Interviewer: The target is a histidine kinase from Sediminicola, possibly a single domain of it: MKEVPHLNYIRELSGGDEVLEKKFIALIKNEFPIEKEIYLENLEDKKYKDTRQMVQKLKPKLNFLGLQEGYRLALRYEEDLQYEDPKLQKEFLEILERIESYINTL

The starting nanobody, numbered sequentially along its chain, is: QVQLQESGGGLVQAGGSLRLSCVASGRTYSLDVAVWFRQAPGKERKFVAAILFENLLYAESVKGRFTISRDNAKNTVHLQMNSLKPEDTAVYYCHSFDTRSGRTYWGKGTQVTVSS

Modelled complex:
Amino acid sequence: MKEVPHLNYIRELSGGDEVLEKKFIALIKNEFPIEKEIYLENLEDKKYKDTRQMVQKLKPKLNFLGLQEGYRLALRYEEDLQYEDPKLQKEFLEILERIESYINTL
Amino acid sequence: QVQLQESGGGLVQAGGSLRLSCVASGRTYSLDVAVWFRQAPGKERKFVAAILFENLLYAESVKGRFTISRDNAKNTVHLQMNSLKPEDTAVYYCHSFDTRSGRTYWGKGTQVTVSS
Repeated sequence: MKEVPHLNYIRELSGGDEVLEKKFIALIKNEFPIEKEIYLENLEDKKYKDTRQMVQKLKPKLNFLGLQEGYRLALRYEEDLQYEDPKLQKEFLEILERIESYINTL
Repeated sequence: QVQLQESGGGLVQAGGSLRLSCVASGRTYSLDVAVWFRQAPGKERKFVAAILFENLLYAESVKGRFTISRDNAKNTVHLQMNSLKPEDTAVYYCHSFDTRSGRTYWGKGTQVTVSS
């Protein structure tokens, strides 16, 4: 079964404060689509250094949404991109699409 | 294991300033995600300020008065508290999510008392 996004970590960071929880969610909803778009543009242009920087920016959203296996994959992908090897790009894109679908329901 | 230790609390008159520190110790650790909470006697724990990597968030009641910052070289997060009010009186707790291990940690707290 594929890992499913959830709000458990955001709720813990919010300390049970519903207003803060909504602010964390809004932060992710505002930043993620822009970061995904830039990531895809850099990858398409084979700008692997810039692609790697965007993976670094996207990684925290994986943690906030509880995607522990996805976070570990992102670390490997980041390392591969240091050597200009985008072999995990399909797997990483699947994670990003899963996040996108989830945050659109919030 | 990772341990968080707060310091810098104390007694201060209204209008004064304090600087809280939260030092992380232990094995490999990162303070990329850190939150300050406070708890007044008999009240629920409330959010004060957070660092979420490059983003800073503040509770409305402290905006403009408190500043959260990070010193990565010292594994320390600070909370600069200016223009303190009696309603800021609380135990202040540091809470962190270690992005490398995926674990969360709480400090034991530091008392801040603001007299009128």

Designer: All structures and binding effects here are computed predictions, not measurements.

Interviewer: Does V35K do anything to binding at all?

Designer: Yes, it is predicted to weaken it greatly. Val35, in the binder's CDR1, only grazes the target's Leu13, and with lysine there the complex cannot be placed reliably. A long, charged side chain probably fits poorly beside that hydrophobic residue. Valine stays.

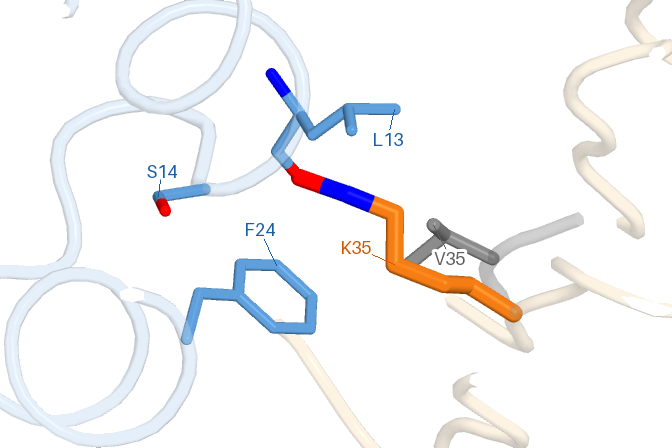
V35K is shown near the target's Leu13, Ser14 and Phe24, with the old side chain gray, the new one orange and target residues blue. The close-ups each come from a single predicted structure, whose polar contacts are dashed; some don't hold up in repeat predictions, and the text doesn't count them.

Interviewer: I'm thinking about L31E for the binder. Is it worth it?

Designer: Probably, yes. A gain in binding is predicted. Neither leucine nor glutamate at this CDR1 position keeps a steady hold on the target. The binder's Phe97 gains contact with the target's Phe64, but the contacts don't explain how the mutation helps. This mutant becomes the working design.

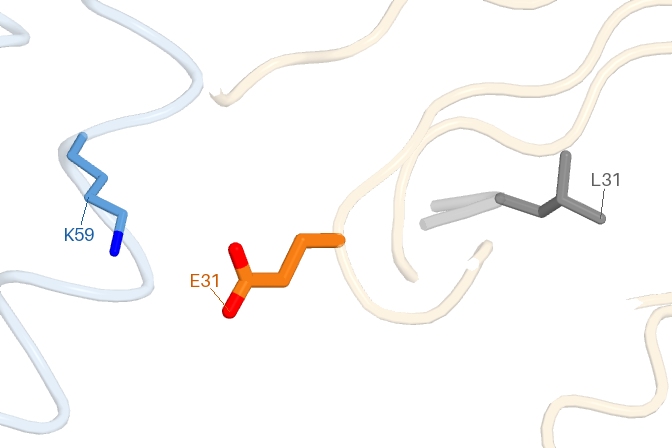
L31E is shown near the target's Lys59, with the old binder laid onto the new pose.

Interviewer: How does L52Q alter the interaction with the target?

Designer: The modelled interaction is sharply diminished. Leu52, in CDR2, rests against the target's Phe24 and Leu27, while the glutamine mutant has no dependable pose. A polar amide likely makes a poor substitute on that greasy surface, so leucine stays.

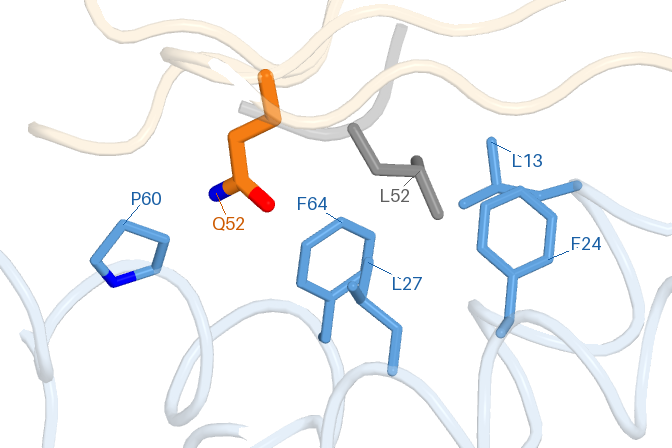
L52Q is shown with the target's Leu13, Phe24, Leu27, Pro60 and Phe64.

Interviewer: Describe the change in predicted affinity from T99G and R100E together.

Designer: Predicted affinity rises. In CDR3, Thr99 lies against the target's Pro60 and makes backbone hydrogen bonds to Asn63 and Tyr71, whereas glycine only brushes that area. Arg100 hardly reaches the target, but Glu100 meets its Leu75 and makes backbone hydrogen bonds to Gln68 and Arg72.

The pose shifts too. The binder's Phe47 reaches the target's Phe24 and its His95 hydrogen-bonds to Tyr9, while its Val33 leaves Leu13 and its Phe97 leaves Phe64. Glycine may let the loop settle differently, and removing a positive charge near the target's Arg72 may help, but their effects can't be separated. Both enter the working design.

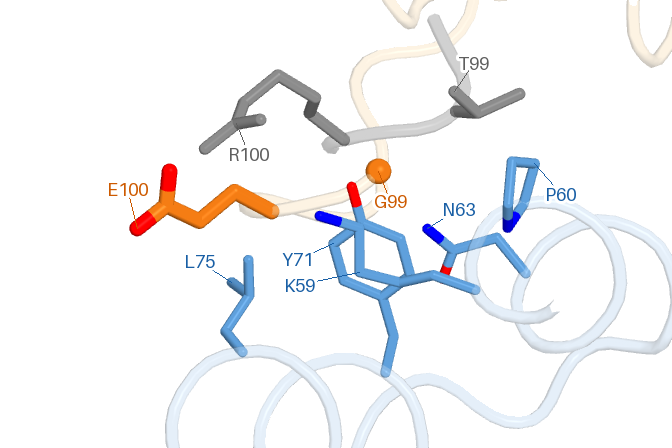
T99G and R100E are shown with the target's Lys59, Pro60, Asn63, Tyr71 and Leu75.

Interviewer: Does F97R make any difference to binding?

Designer: Yes, it is predicted to strengthen it. Phe97, in CDR3, sits against the target's Tyr9 and Asn63. Arginine keeps those contacts and adds hydrogen bonds to Gln68 and to both the side chain and backbone of Asn63. The binder's Gly99 replaces Ser101 in bonding to Gln68, and its Glu100 settles against the target's Tyr71 and Arg72. Arginine probably suits this polar patch because it offers hydrogen-bond donors that a phenyl ring lacks. It joins the working design.

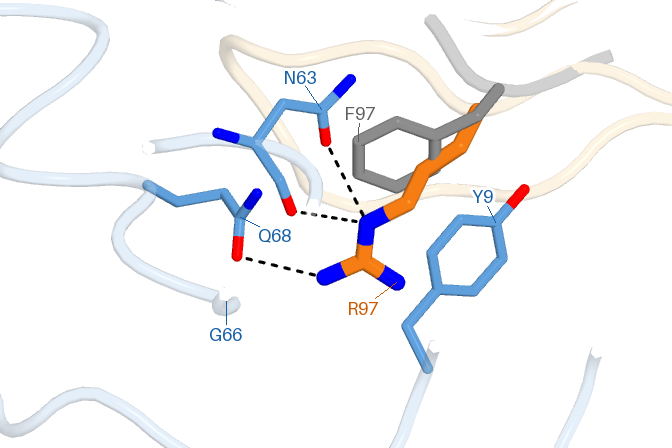
F97R is shown with the target's Tyr9, Asn63, Gly66 and Gln68.

Interviewer: Would L52D be worth making?

Designer: Not for binding; little change is expected. Leu52 now touches the target's Phe24 and Phe64. Aspartate gives up Phe24, keeps Phe64, reaches Pro60 and forms a salt bridge with Lys61. The binder's neighbouring Phe53 trades the target's Leu27 and Ile28 for Gln56 and Lys57. The salt bridge may offset the lost hydrophobic contact, something uncharged glutamine could not offer. Leucine stays.

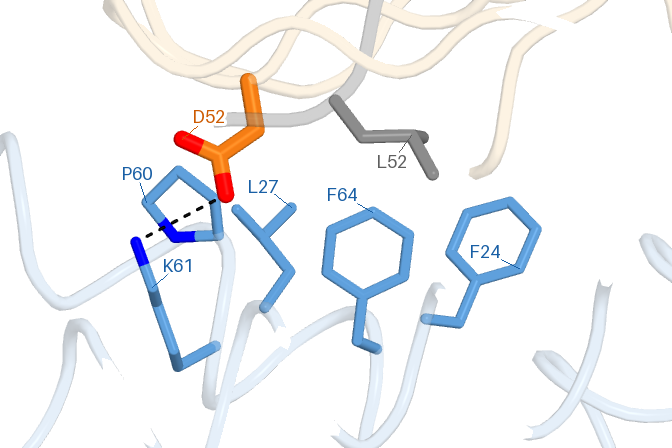
L52D is shown with the target's Phe24, Leu27, Pro60, Lys61 and Phe64.

Interviewer: State how N55S alters the interaction.

Designer: It leaves the predicted interaction essentially unaltered. Like asparagine, serine at this CDR2 position touches the target's Leu27 and hydrogen-bonds to Glu31, so either small polar side chain seems adequate. Elsewhere, contacts are exchanged: the binder's Asp32 bonds to the target's Tyr71, for instance, while its Leu52 loses Phe24. The working design keeps Asn55.

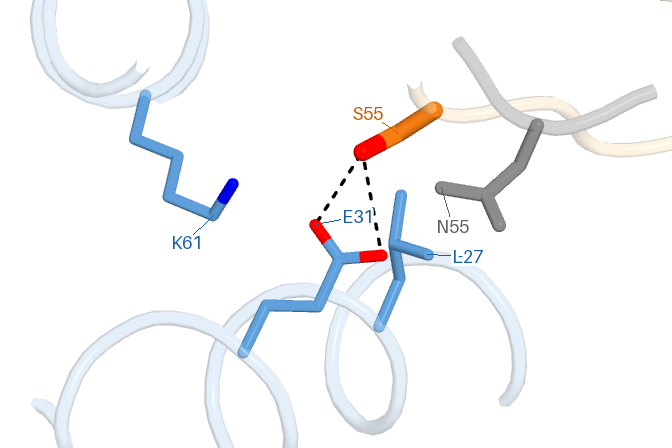
N55S is shown with the target's Leu27, Glu31 and Lys61.

Interviewer: What happens to predicted affinity with L52K plus R97G?

Designer: Predicted affinity falls steeply, and no trustworthy pose emerges. Lysine replaces the leucine touching the target's Phe24 and Phe64, and could repel its Lys61. Glycine removes the side chain that bonds to the target's Asn63 and Gln68. Either or both could be responsible, and neither is kept.

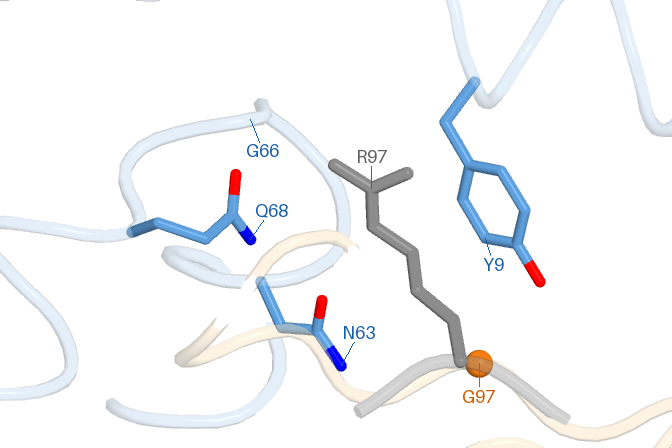
R97G is shown with the target's Tyr9, Asn63, Gly66 and Gln68, with the mutant laid onto the earlier design's pose.

Interviewer: Does G99M affect binding?

Designer: Yes, it is predicted to weaken it. Gly99 makes a backbone hydrogen bond to the target's Gln68. Methionine bonds through its backbone to Asn63 instead, and leans on Pro60, Asn63 and Tyr71. However, the binder's Arg97 loses its backbone bond and close packing with Asn63, and its Phe53 loses the target's Ile28. The added bulk seems to disturb more useful contacts than it makes. Glycine stays.

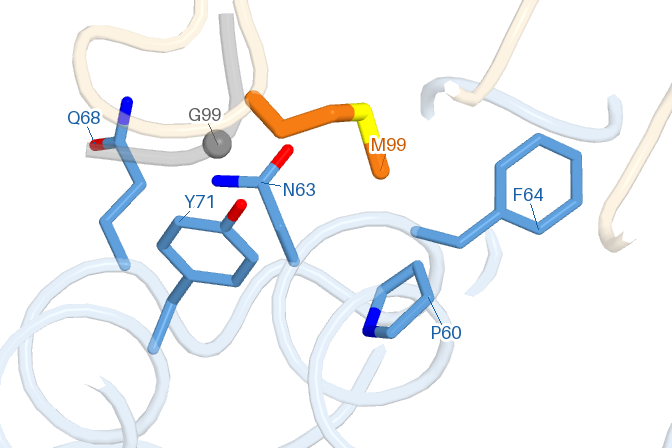
G99M is shown with the target's Pro60, Asn63, Phe64, Gln68 and Tyr71.

Interviewer: I'm considering L52E. Is it worth it?

Designer: Not for binding, which is expected to stay about level. Like aspartate, glutamate loses leucine's contact with the target's Phe24, touches Pro60 and Phe64, and forms a salt bridge with Lys61. The binder's Phe53 again leaves the target's Leu27 and Ile28. It looks like the same even trade, and leucine remains.

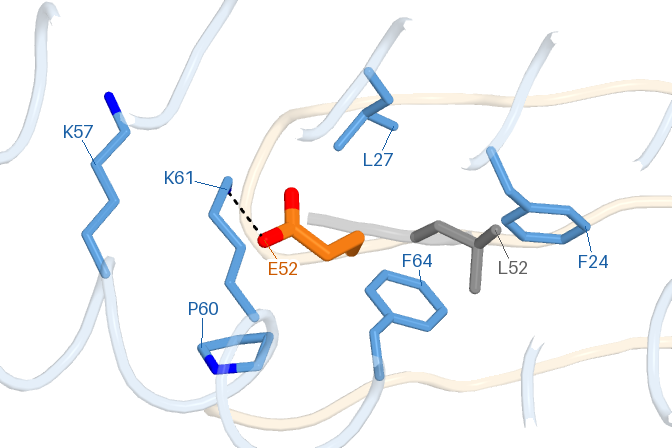
L52E is shown with the target's Phe24, Leu27, Lys57, Pro60, Lys61 and Phe64.

Interviewer: How does S30K alter the interaction?

Designer: The modelled interaction is much the same. Neither serine nor lysine at this CDR1 position makes lasting contact with the target, so the new charge probably just faces solvent. The working design is unchanged.

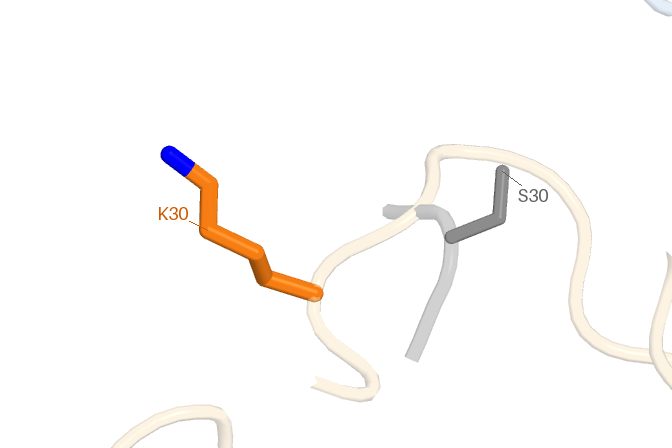
S30K is shown with the old binder laid onto the new pose, and no target residue is close enough to be drawn.

Interviewer: Describe the change in predicted affinity from H95F with E100Q.

Designer: Predicted affinity drops sharply. His95, in CDR3, both touches and hydrogen-bonds to the target's Tyr9. Phenylalanine touches Tyr9, Glu12 and Leu13 but cannot make that bond. Gln100 keeps glutamate's contacts with the target's Tyr71, Arg72 and Leu75. Elsewhere, the binder's Glu60 loses its salt bridge to the target's Lys23, and its Arg97 loses packing against Asn63. I suspect the missing histidine bond, but neither mutation is tested alone. Both are dropped.

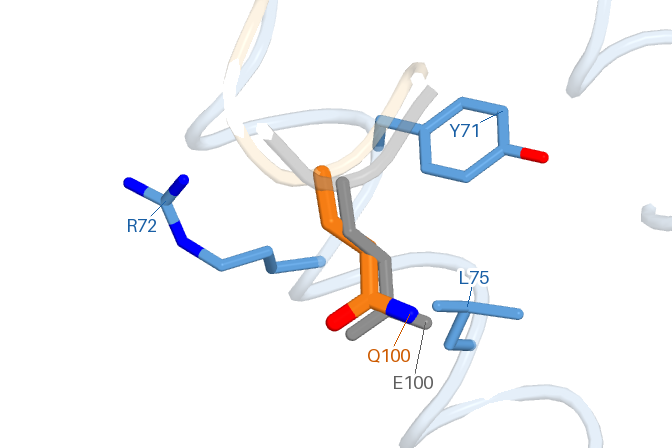
E100Q is shown with the target's Tyr71, Arg72 and Leu75.

Interviewer: Do N55S and T104I together do anything to binding?

Designer: Not really, the pair is predicted to be neutral. Ser55 again preserves asparagine's contacts with the target's Leu27 and Glu31. In CDR3, isoleucine lies against the target's Tyr9 just as Thr104 does. Since N55S alone is also neutral, the extra hydrophobicity at 104 appears to add little. Neither is carried forward.

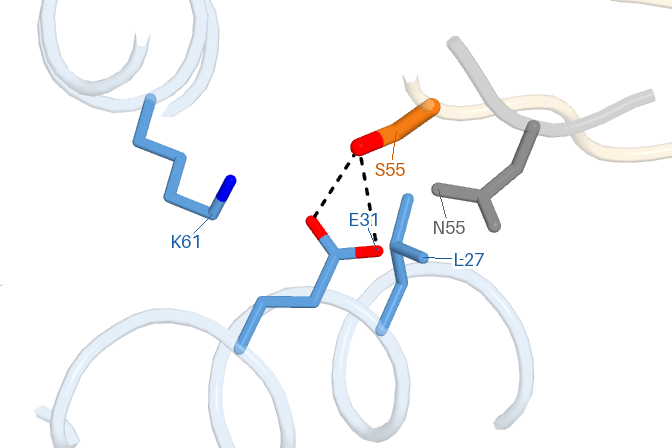
N55S is shown beside the target's Leu27, Glu31 and Lys61.

Interviewer: Is L57I worth making?

Designer: Not for binding; no real change is expected. Leu57, in CDR2, touches the target's Leu27, and isoleucine extends that to Lys23 and Phe24. But the binder's Glu60 loses its salt bridge with Lys23, which may cancel the benefit. Leucine stays.

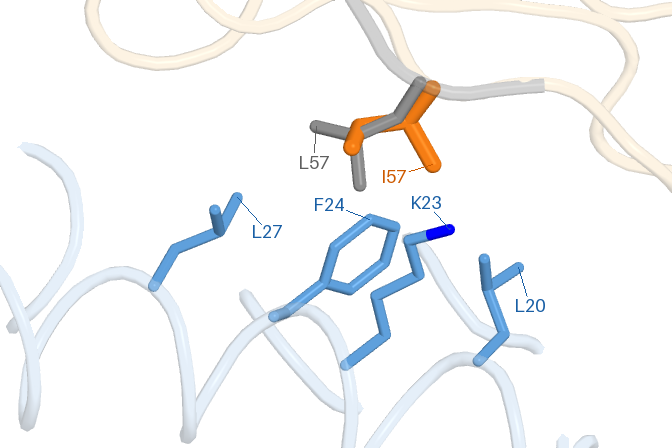
L57I is shown with the target's Leu20, Lys23, Phe24 and Leu27.

Interviewer: State how E100T alters the interaction.

Designer: It leaves the predicted interaction about as it is. Threonine loses glutamate's contacts with the target's Tyr71 and Leu75, but still touches Arg72 and keeps the backbone hydrogen bond to it. That suggests the negative charge is dispensable. The working design keeps glutamate.

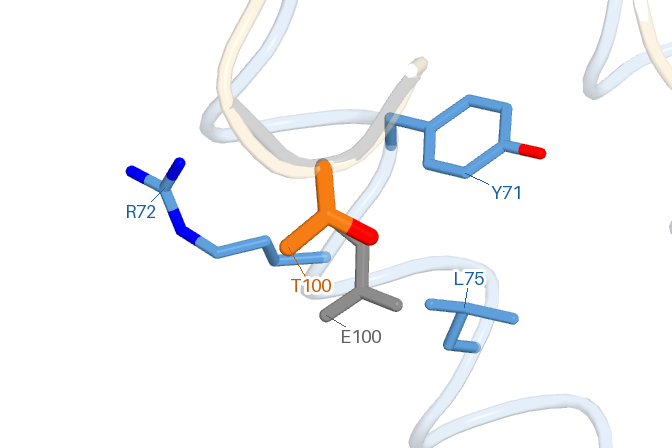
E100T is shown with the target's Tyr71, Arg72 and Leu75.

Interviewer: And how does predicted affinity respond to E100S?

Designer: Predicted affinity holds steady. Serine also retains the contact and backbone bond with the target's Arg72 while giving up Tyr71 and Leu75. The binder's Arg97 and Gly99 lose their hydrogen bonds to the target's Gln68, so those bonds may not be essential. Glutamate stays.

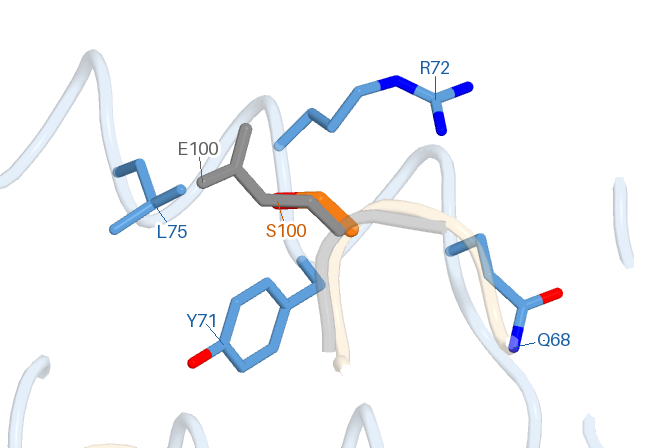
E100S is shown with the target's Gln68, Tyr71, Arg72 and Leu75.

Interviewer: Does G99T combined with G102L change binding?

Designer: Yes, it is predicted to weaken it severely. Threonine touches the target's Tyr71 but loses Gly99's backbone bond to Gln68. Gly102, also in CDR3, only skims Gln68, whereas leucine presses against it and Asn63. As with G99M, the binder's Arg97 loses its backbone bond and packing with Asn63. Crowding in the loop is a plausible cause, though I can't assign it to either mutation. Both glycines stay.

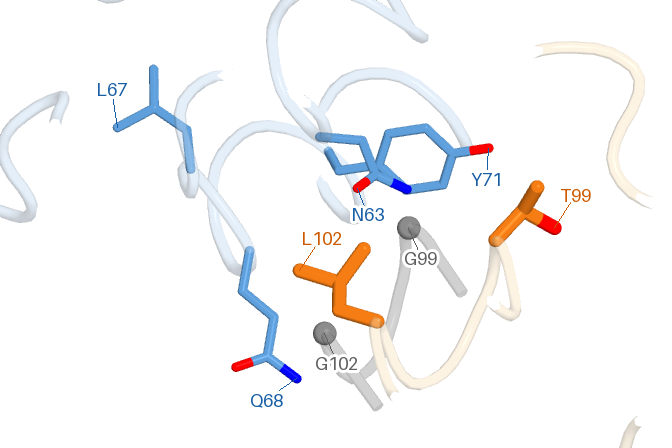
G99T and G102L are shown with the target's Asn63, Leu67, Gln68 and Tyr71.

Interviewer: Which design comes out best overall?

Designer: The working design carrying L31E, F97R, T99G and R100E. It is predicted to bind far better than the start, with a confidently modelled interface.

Its sequence is: QVQLQESGGGLVQAGGSLRLSCVASGRTYSEDVAVWFRQAPGKERKFVAAILFENLLYAESVKGRFTISRDNAKNTVHLQMNSLKPEDTAVYYCHSRDGESGRTYWGKGTQVTVSS

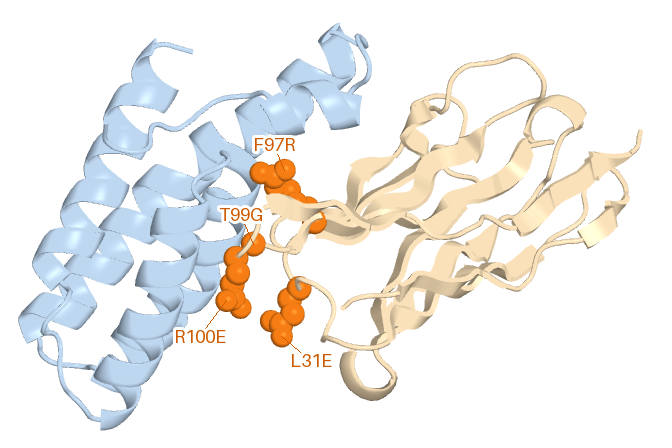
The final complex is shown with the target pale blue, the binder pale orange and side chains that differ from the start as orange spheres.

Interviewer: So what does this target want from a binder?

Designer: The predictions favor hydrophobic cover for its helical surface. The binder's Val35 and Phe37 meet the target's Leu13, while its Phe47, Leu52, Phe53 and Leu57 cover Leu20, Phe24, Leu27, Ile28 and Phe64. Position 52 also tolerates an acid that can pair with the target's Lys61. A small polar residue at 55 serves the target's Glu31, and the binder's Glu60 pairs with Lys23.

In CDR3, they favor arginine at 97 for hydrogen bonding around the target's Asn63, histidine at 95 against Tyr9, and glycine at 99. Position 100 accepts glutamate, threonine or serine, each bonding through its backbone to the target's Arg72. Glutamate at binder position 31 is favored for reasons that remain unclear.

They argue against lysine at 35, glutamine at 52 and bulk at 99. Lysine at 52, phenylalanine at 95, glycine at 97 and leucine at 102 are suspect, though each appears only in a paired mutant. Above all, added contacts are not expected to help when they disturb Arg97's fit against the target's Asn63.